An antibody Fv against a bacterial globin domain

The target is a globin domain-containing protein from Alphaproteobacteria.

Target sequence: MAYSYSAAVEASLERIAELGIDPTSHVYDRLFATHPDMKPHFWRDQDGAIRGEMLAKVFEAILDFIGERRYASHMIRNEIITHEGYDVPRDIFATFFATVGRTLKDLLGDDWTAETDHAWSAMLNDIDAYVRATPRVGAAA

Starting Fv sequence: VH: QVQLVQSGAEVKKPGASVKVSCKAFGYNLTDYALHWVRQAPGQGLEWVGWIFSRYGLIRYAQKFQGRVTMTRDTSISTAYMELSRLRSDDTAVYYCARNSDEPGAYAFGYWGQGTMVTVSS VL: DIQMTQSPSSVSASVGDRVTIACQASQSVRSYLNWYQQRPGKAPQLLIYKASTLHSGVPSRFSGSGSGTDFTLTINSLQPEDFATYYCQQTKSRPFTFGGGTKLEIK

A model of the two together, with the target as the first chain:
């Protein structure tokens, strides 16, 4: 079952791919400029390789989230549980997805229509709601 | 420098399949979309589809859906286009092309030399 | 699909002439219109992207203009190497369609 925002979100991701630019550095530059407290969570990744792999997984999760949601929910849930075990706040995931959206908006320029903007906002609200609903560490779902 | 080098000319019978290769030099194949475009003799250009493996995205023009498969092997920096159930009107030069590096350019800045595929009985 | 119509289909001109080639889209492509040059037996080469931006290394005698549905490629002071076929292409939406081409021939 496709969600109301699925077509527009997918089209924006396809357009970034057609652009042919790896958005990884742009995403992390924006993340660290707007949320400097996030930088220590990436201390191991001095050459950018882990950041690139993580962003690719984020796009895969988004594509699943706007489609059948076969595994995105499990990926998001497992990452939240693991990071709370290290005292990393769960809103880091919503922050990261929102940062991806803002970065793609800048990169797409005129291709980021009002429809694209509404679709990303709706998807991000759903992701945020899903993150908030995930049980806390030590509480089985 | 960026360079795309394609496999040699092919002669095929109707009903067969052809697999054209495109080897990338000077960049990481996974970092850019790769398009396939064909040109029948004396005719214009026709977009076949594209692959961008970093994001798991493959798209084909509707005309070719069900007959074309695009793949790649990053260990040898090579992309492939396979076209099945060939017909005589599939006779064309097949090009691979990569997006330009310039910001906001949704344009094909680098092209392979082309592969002639001839379909005749 | 967005159809791209080029005119004229061919044009004869002399070295030093100014030539204008038109491209019309069946619906708005905003500024996502590219121009390519193809010499006989060779792959196409990008000249202009985003309607009016010259690709790196393209001589300034080439210029592009237009937006929406109507676009123009202009070649000022033709050189012998400019005798080729020119294609417009929209990249607004899939499939990324090309115009039928304009063959520029020496007079």

The site on the target comprises the helical residues Glu10, Leu13 through Leu19, Phe59 and Leu63, together with the loop residues Gly20 through Asp22, Asp110 and Asp111. Binder residues are marked HC for the heavy chain or LC for the light chain, and are numbered sequentially along each chain rather than by an antibody convention. All structures and outcomes described here are computed predictions, plausible but untested by experiment. Each trial makes one replacement in the parent sequence, meaning the best design up to that point.

Trial 1. The variant with asparagine in place of HC Ala105 is set against the parent sequence, and its predicted binding is inferior. A methyl group in CDR-H3 gives way to a larger, polar amide. Neither design can be placed reliably on the target, so contacts cannot explain the difference, and alanine stays.

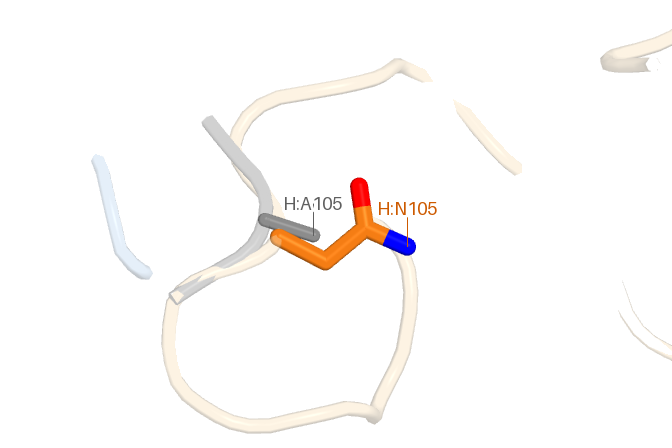
Asparagine in place of HC Ala105, with the old side chain gray and the new one orange; target residues, blue in the close-ups, are here too distant to be drawn. In every panel, a dashed line is a polar contact in that particular model; some don't hold up in repeat predictions, and the text doesn't count them.

Trial 2. With asparagine in place of HC Ser100, binding to the target is expected to deteriorate. This CDR-H3 position remains polar but gains bulk. The binding geometry is uncertain before and after, which leaves the cause open. Serine is retained.

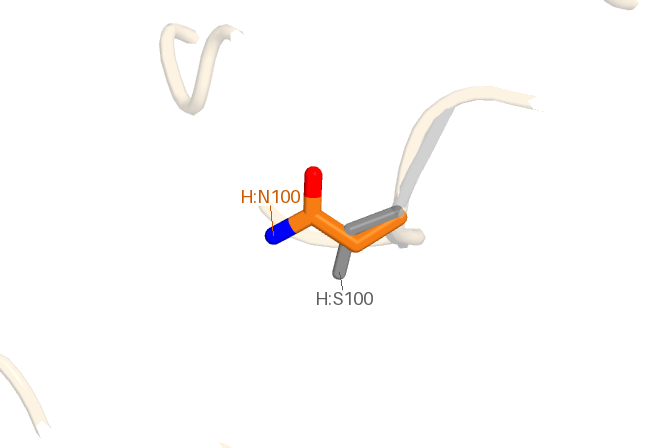
Asparagine in place of HC Ser100, with the old binder laid onto the new pose and no target residue near enough to draw.

Trial 3. The model suggests that serine in place of HC Tyr55 loosens binding relative to the parent sequence. The replacement keeps a hydroxyl in CDR-H2 but removes an aromatic ring. A broad nonpolar surface may be useful here, although neither complex is defined well enough to show it. Serine is not adopted.

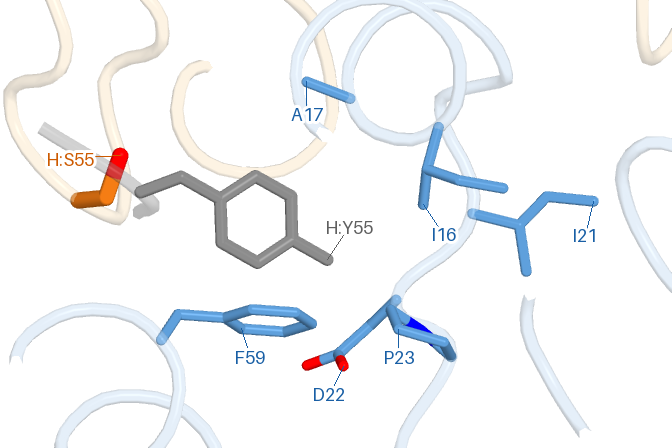
Serine in place of HC Tyr55, with target Ile16, Ala17, Ile21, Asp22, Pro23 and Phe59.

Trial 4. Aspartate in place of HC Leu57 shifts predicted binding unfavorably. No dependable contacts are available for either side chain at this CDR-H2 position. One possible reason is that a carboxylate is much costlier than leucine to withdraw from water. The parent sequence keeps leucine.

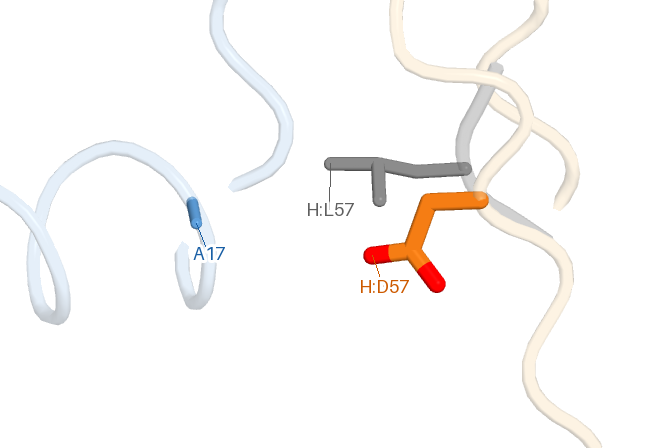
Aspartate in place of HC Leu57, with target Ala17 and the old binder laid onto the new pose.

Trial 5. The point to note about proline in place of HC Ala33 is that it weakens the modeled interaction. Proline restricts the backbone and removes an amide hydrogen, either of which could disturb CDR-H1. With no trustworthy arrangement for either complex, this remains conjecture. Alanine is kept.

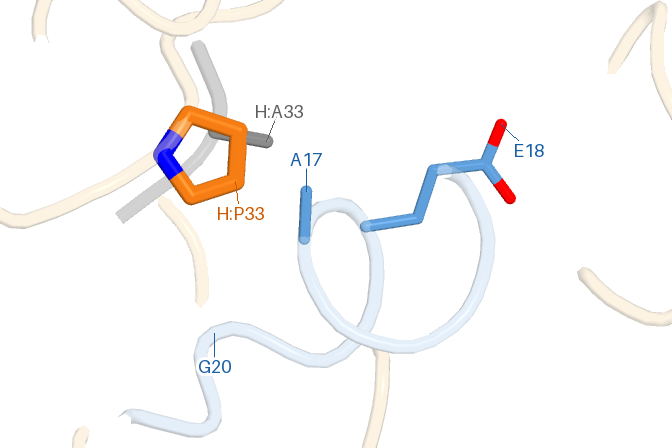
Proline in place of HC Ala33, with target Ala17, Glu18 and Gly20.

Trial 6. With aspartate in place of HC Ala33, the binder is predicted to rank below the parent sequence. Its position on the target is again unresolved. Since two quite different replacements both fare worse, the position may prefer a small, neutral residue with an ordinary backbone. The starting design remains the parent sequence.

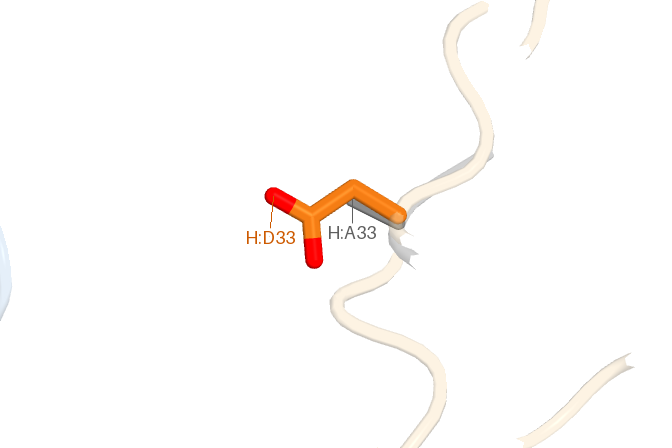
Aspartate in place of HC Ala33, with the old binder laid onto the new pose and no target residue within drawing range.

Trial 7. The variant with phenylalanine in place of LC Tyr32 is compared with the parent sequence, and its computed binding is superior. The Fv, previously without a settled orientation, now takes up a credible one in which this CDR-L1 ring rests against target Asp111. Only a hydroxyl has been removed, and without earlier contacts for comparison it is unclear why that helps. The variant becomes the parent sequence.

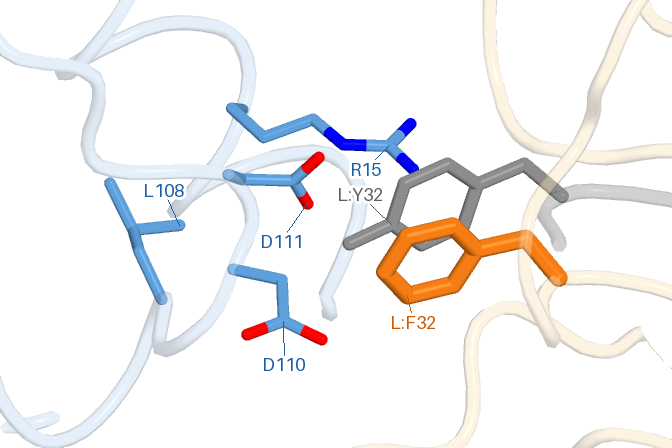
Phenylalanine in place of LC Tyr32, with target Arg15, Leu108, Asp110 and Asp111.

Trial 8. For phenylalanine in place of HC Tyr106, predicted binding deteriorates sharply. The CDR-H3 tyrosine lies against target Arg15, Glu18 and Leu19 and forms a hydrogen bond to target Asp111, whereas the variant has no reliable binding mode. A plausible reading is that a bulky ring among these charged residues is tolerated only when it brings a polar group to engage them. The parent sequence is unchanged.

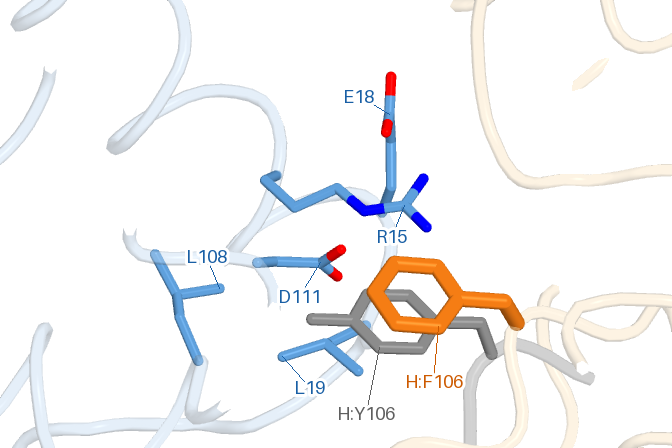
Phenylalanine in place of HC Tyr106, with target Arg15, Glu18, Leu19, Leu108 and Asp111.

Trial 9. Modeling suggests that leucine in place of HC Gly104 greatly loosens binding. The glycine, in CDR-H3, only grazes target Leu19, and with leucine the complex becomes ill defined. There may be no room for a branched side chain, or the loop may need a backbone conformation that glycine adopts more easily. Glycine stays.

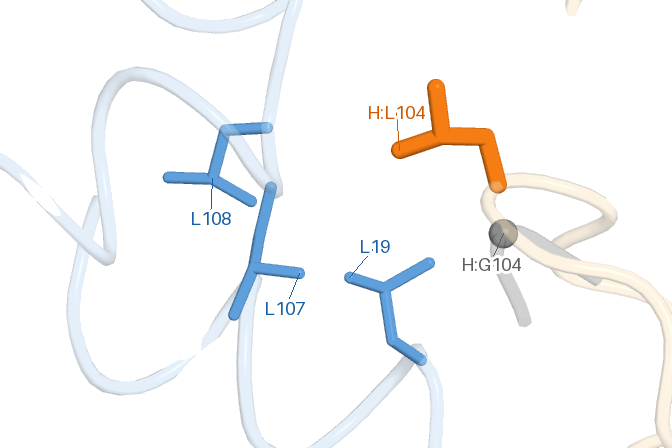
Leucine in place of HC Gly104, with target Leu19, Leu107 and Leu108.

Trial 10. Arginine in place of LC Phe32 brings a large unfavorable shift in computed binding. The ring had been in contact with target Asp111, and although arginine could in principle pair with that carboxylate, no convincing complex emerges. The position appears to value a flat aromatic surface above a complementary charge. Phenylalanine is retained.

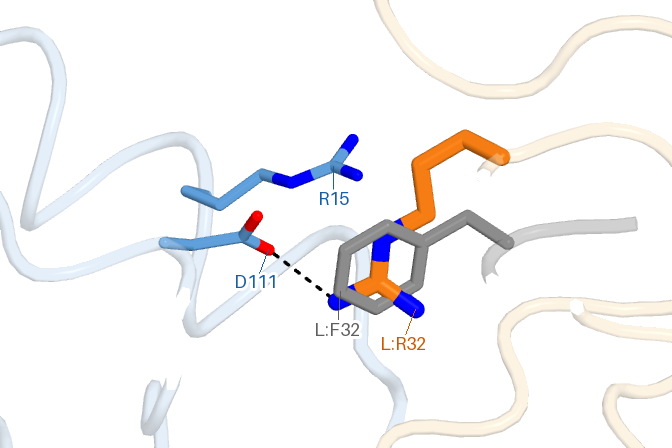
Arginine in place of LC Phe32, with target Arg15 and Asp111.

Trial 11. What matters about asparagine in place of HC Leu57 is that it severely weakens the predicted interaction. Leucine makes only glancing contact with target Ala17, yet the variant loses its defined placement, an effect that so small a contact does not explain. Taken with the aspartate result, it suggests a need for nonpolar character here, since a neutral polar residue also fares badly. Leucine remains.

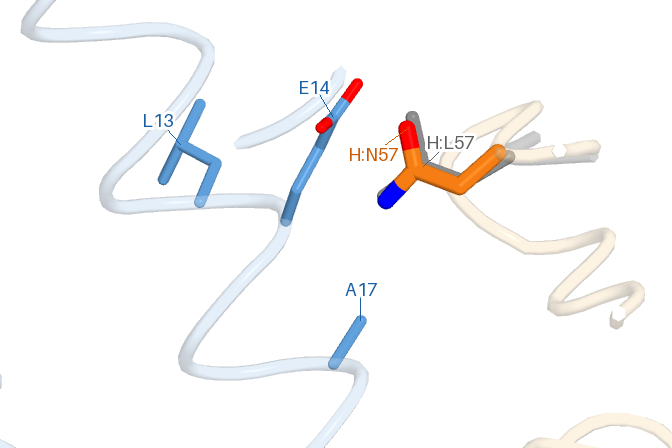
Asparagine in place of HC Leu57, laid onto the earlier design's pose, with target Leu13, Glu14 and Ala17.

Trial 12. With alanine in place of HC Tyr106, the binder is predicted to rank far above the parent sequence. Alanine keeps the contact with target Leu19 but gives up those with target Arg15 and Glu18, along with the hydrogen bond to target Asp111. Elsewhere, HC Trp50 gains packing against target Glu14 and a hydrogen bond to target Glu18, and HC Leu57 reaches target Leu63. Packing is lost between HC Asn99 and target Gly20, and between LC Phe32 and target Asp111. Removing the ring seems to let the Fv settle differently and engage CDR-H2 more fully, whereas phenylalanine kept the bulk and merely forfeited the hydrogen bond. Alanine is carried forward.

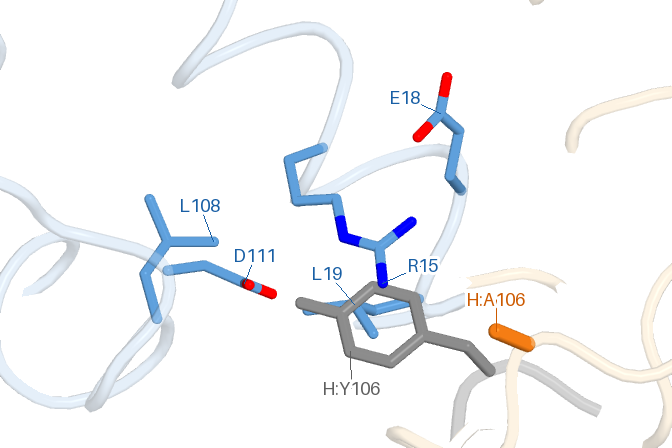
Alanine in place of HC Tyr106, with target Arg15, Glu18, Leu19, Leu108 and Asp111.

Trial 13. The variant with tyrosine in place of LC Phe32 is set against the parent sequence, and their predicted binding is essentially indistinguishable. Phenylalanine now rests on target Leu19. Tyrosine keeps that contact and adds both packing and a hydrogen bond with target Asp111, while a close approach of like charges, LC Arg30 and target Arg15, disappears. These apparent gains bring no clear benefit, but the earlier advantage of phenylalanine is also absent, so it may have depended on the neighboring residues. The parent sequence keeps phenylalanine.

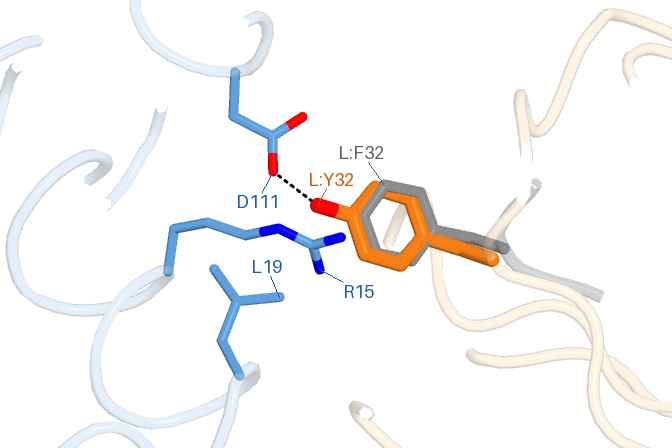
Tyrosine in place of LC Phe32, with target Arg15, Leu19 and Asp111.

Trial 14. For tryptophan in place of HC Tyr55, binding to the target is expected to improve. Tyrosine touches target Ala56 and Phe59, whereas the indole spreads across target Leu13, Ile16, Phe59 and Leu63. Nearby, HC Leu57 trades its contact with target Leu63 for one with target Leu13. Fuller coverage of this hydrophobic patch is the likely cause, consistent with the poorer showing of serine at the same position. Tryptophan enters the parent sequence.

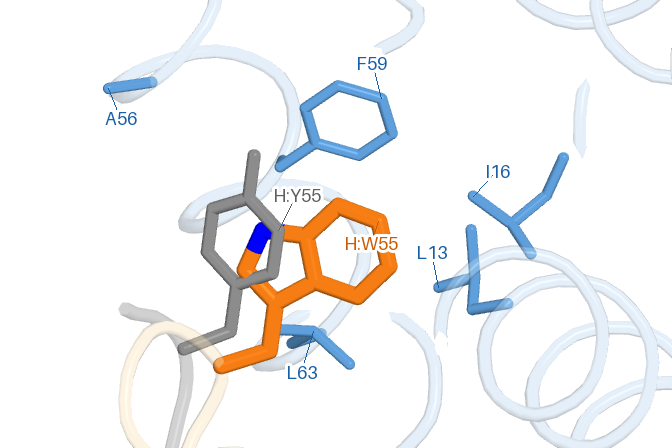
Tryptophan in place of HC Tyr55, with target Leu13, Ile16, Ala56, Phe59 and Leu63.

Trial 15. The modeled complex suggests that tyrosine in place of LC Thr91 leaves binding about the same. Either residue in this CDR-L3 position makes a hydrogen bond from its backbone to target Arg15, and tyrosine also leans on target Leu19. HC Ala105 gains a backbone-to-backbone hydrogen bond with that leucine, and LC Phe32 meets target Asp111. In exchange, HC Ala106 and LC Phe32 lose their packing against target Leu19, as does LC Arg94 against target Glu18. The gains and losses appear to cancel, and threonine is kept.

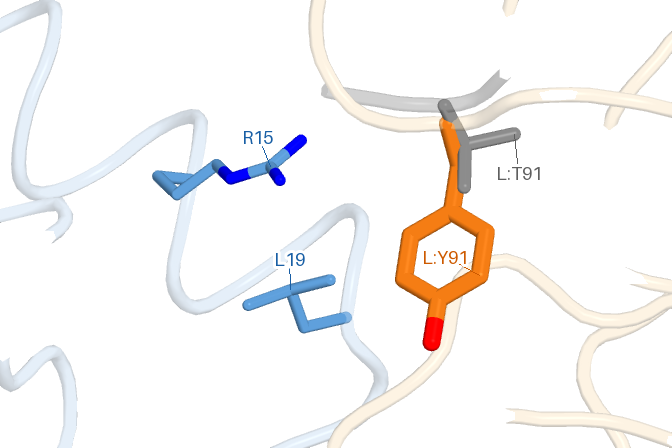
Tyrosine in place of LC Thr91, with target Arg15 and Leu19.

The best design of the series is that of trial 14, with tryptophan in place of HC Tyr55, alanine in place of HC Tyr106 and phenylalanine in place of LC Tyr32. Its predicted binding ranks far above that of the starting design, and its interface is modeled with moderate confidence.

Final Fv sequence: VH: QVQLVQSGAEVKKPGASVKVSCKAFGYNLTDYALHWVRQAPGQGLEWVGWIFSRWGLIRYAQKFQGRVTMTRDTSISTAYMELSRLRSDDTAVYYCARNSDEPGAAAFGYWGQGTMVTVSS VL: DIQMTQSPSSVSASVGDRVTIACQASQSVRSFLNWYQQRPGKAPQLLIYKASTLHSGVPSRFSGSGSGTDFTLTINSLQPEDFATYYCQQTKSRPFTFGGGTKLEIK

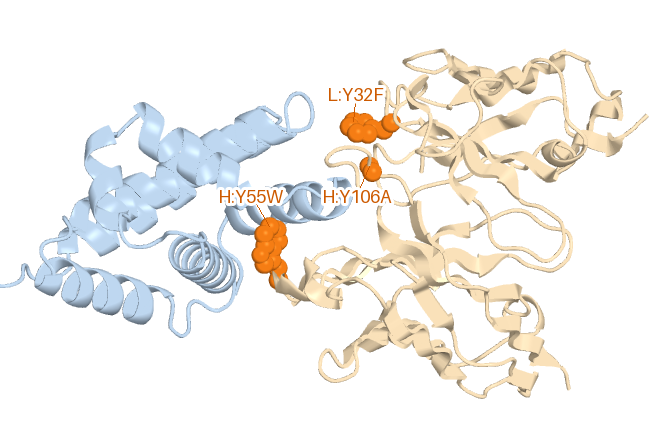
The whole final complex, with the target pale blue, the binder pale orange and the side chains that differ from the start shown as orange spheres.

Against this target, the predictions favor a binder that covers two nonpolar features. The first is the patch of target Leu13, Ile16, Phe59 and Leu63, which suits the large aromatic HC Trp55. Beside it, HC Leu57 lies along target Glu10, Leu13 and Glu14, and HC Phe52 covers target Ala17. The second is target Leu19, which is met by the small HC Ala106, a backbone hydrogen bond from HC Gly104 and an aromatic ring at LC position 32. Phenylalanine and tyrosine serve about equally there once HC Ala106 is present.

Around these features, the favored design answers acidic side chains with arginines and hydrogen-bond donors. HC Arg59 forms salt bridges with target Glu10 and Glu14, LC Arg94 with target Glu14 and Glu18, and LC Arg30 with target Asp111. Target Glu18 also receives a hydrogen bond from HC Trp50, another to its backbone from HC Asn99, and packing from LC Phe96. No trial varies these binder residues, so their importance is inferred from the modeled structure alone.

The predictions disfavor polar replacements for HC Leu57, serine at HC position 55, bulk at HC positions 104 and 106, and arginine at LC position 32. With less structural support, they also disfavor proline or aspartate for HC Ala33 and asparagine for HC Ser100 or HC Ala105. Overall, they favor broad hydrophobic side chains in CDR-H2, small residues where CDR-H3 meets target Leu19, and positive charge facing the target's carboxylates.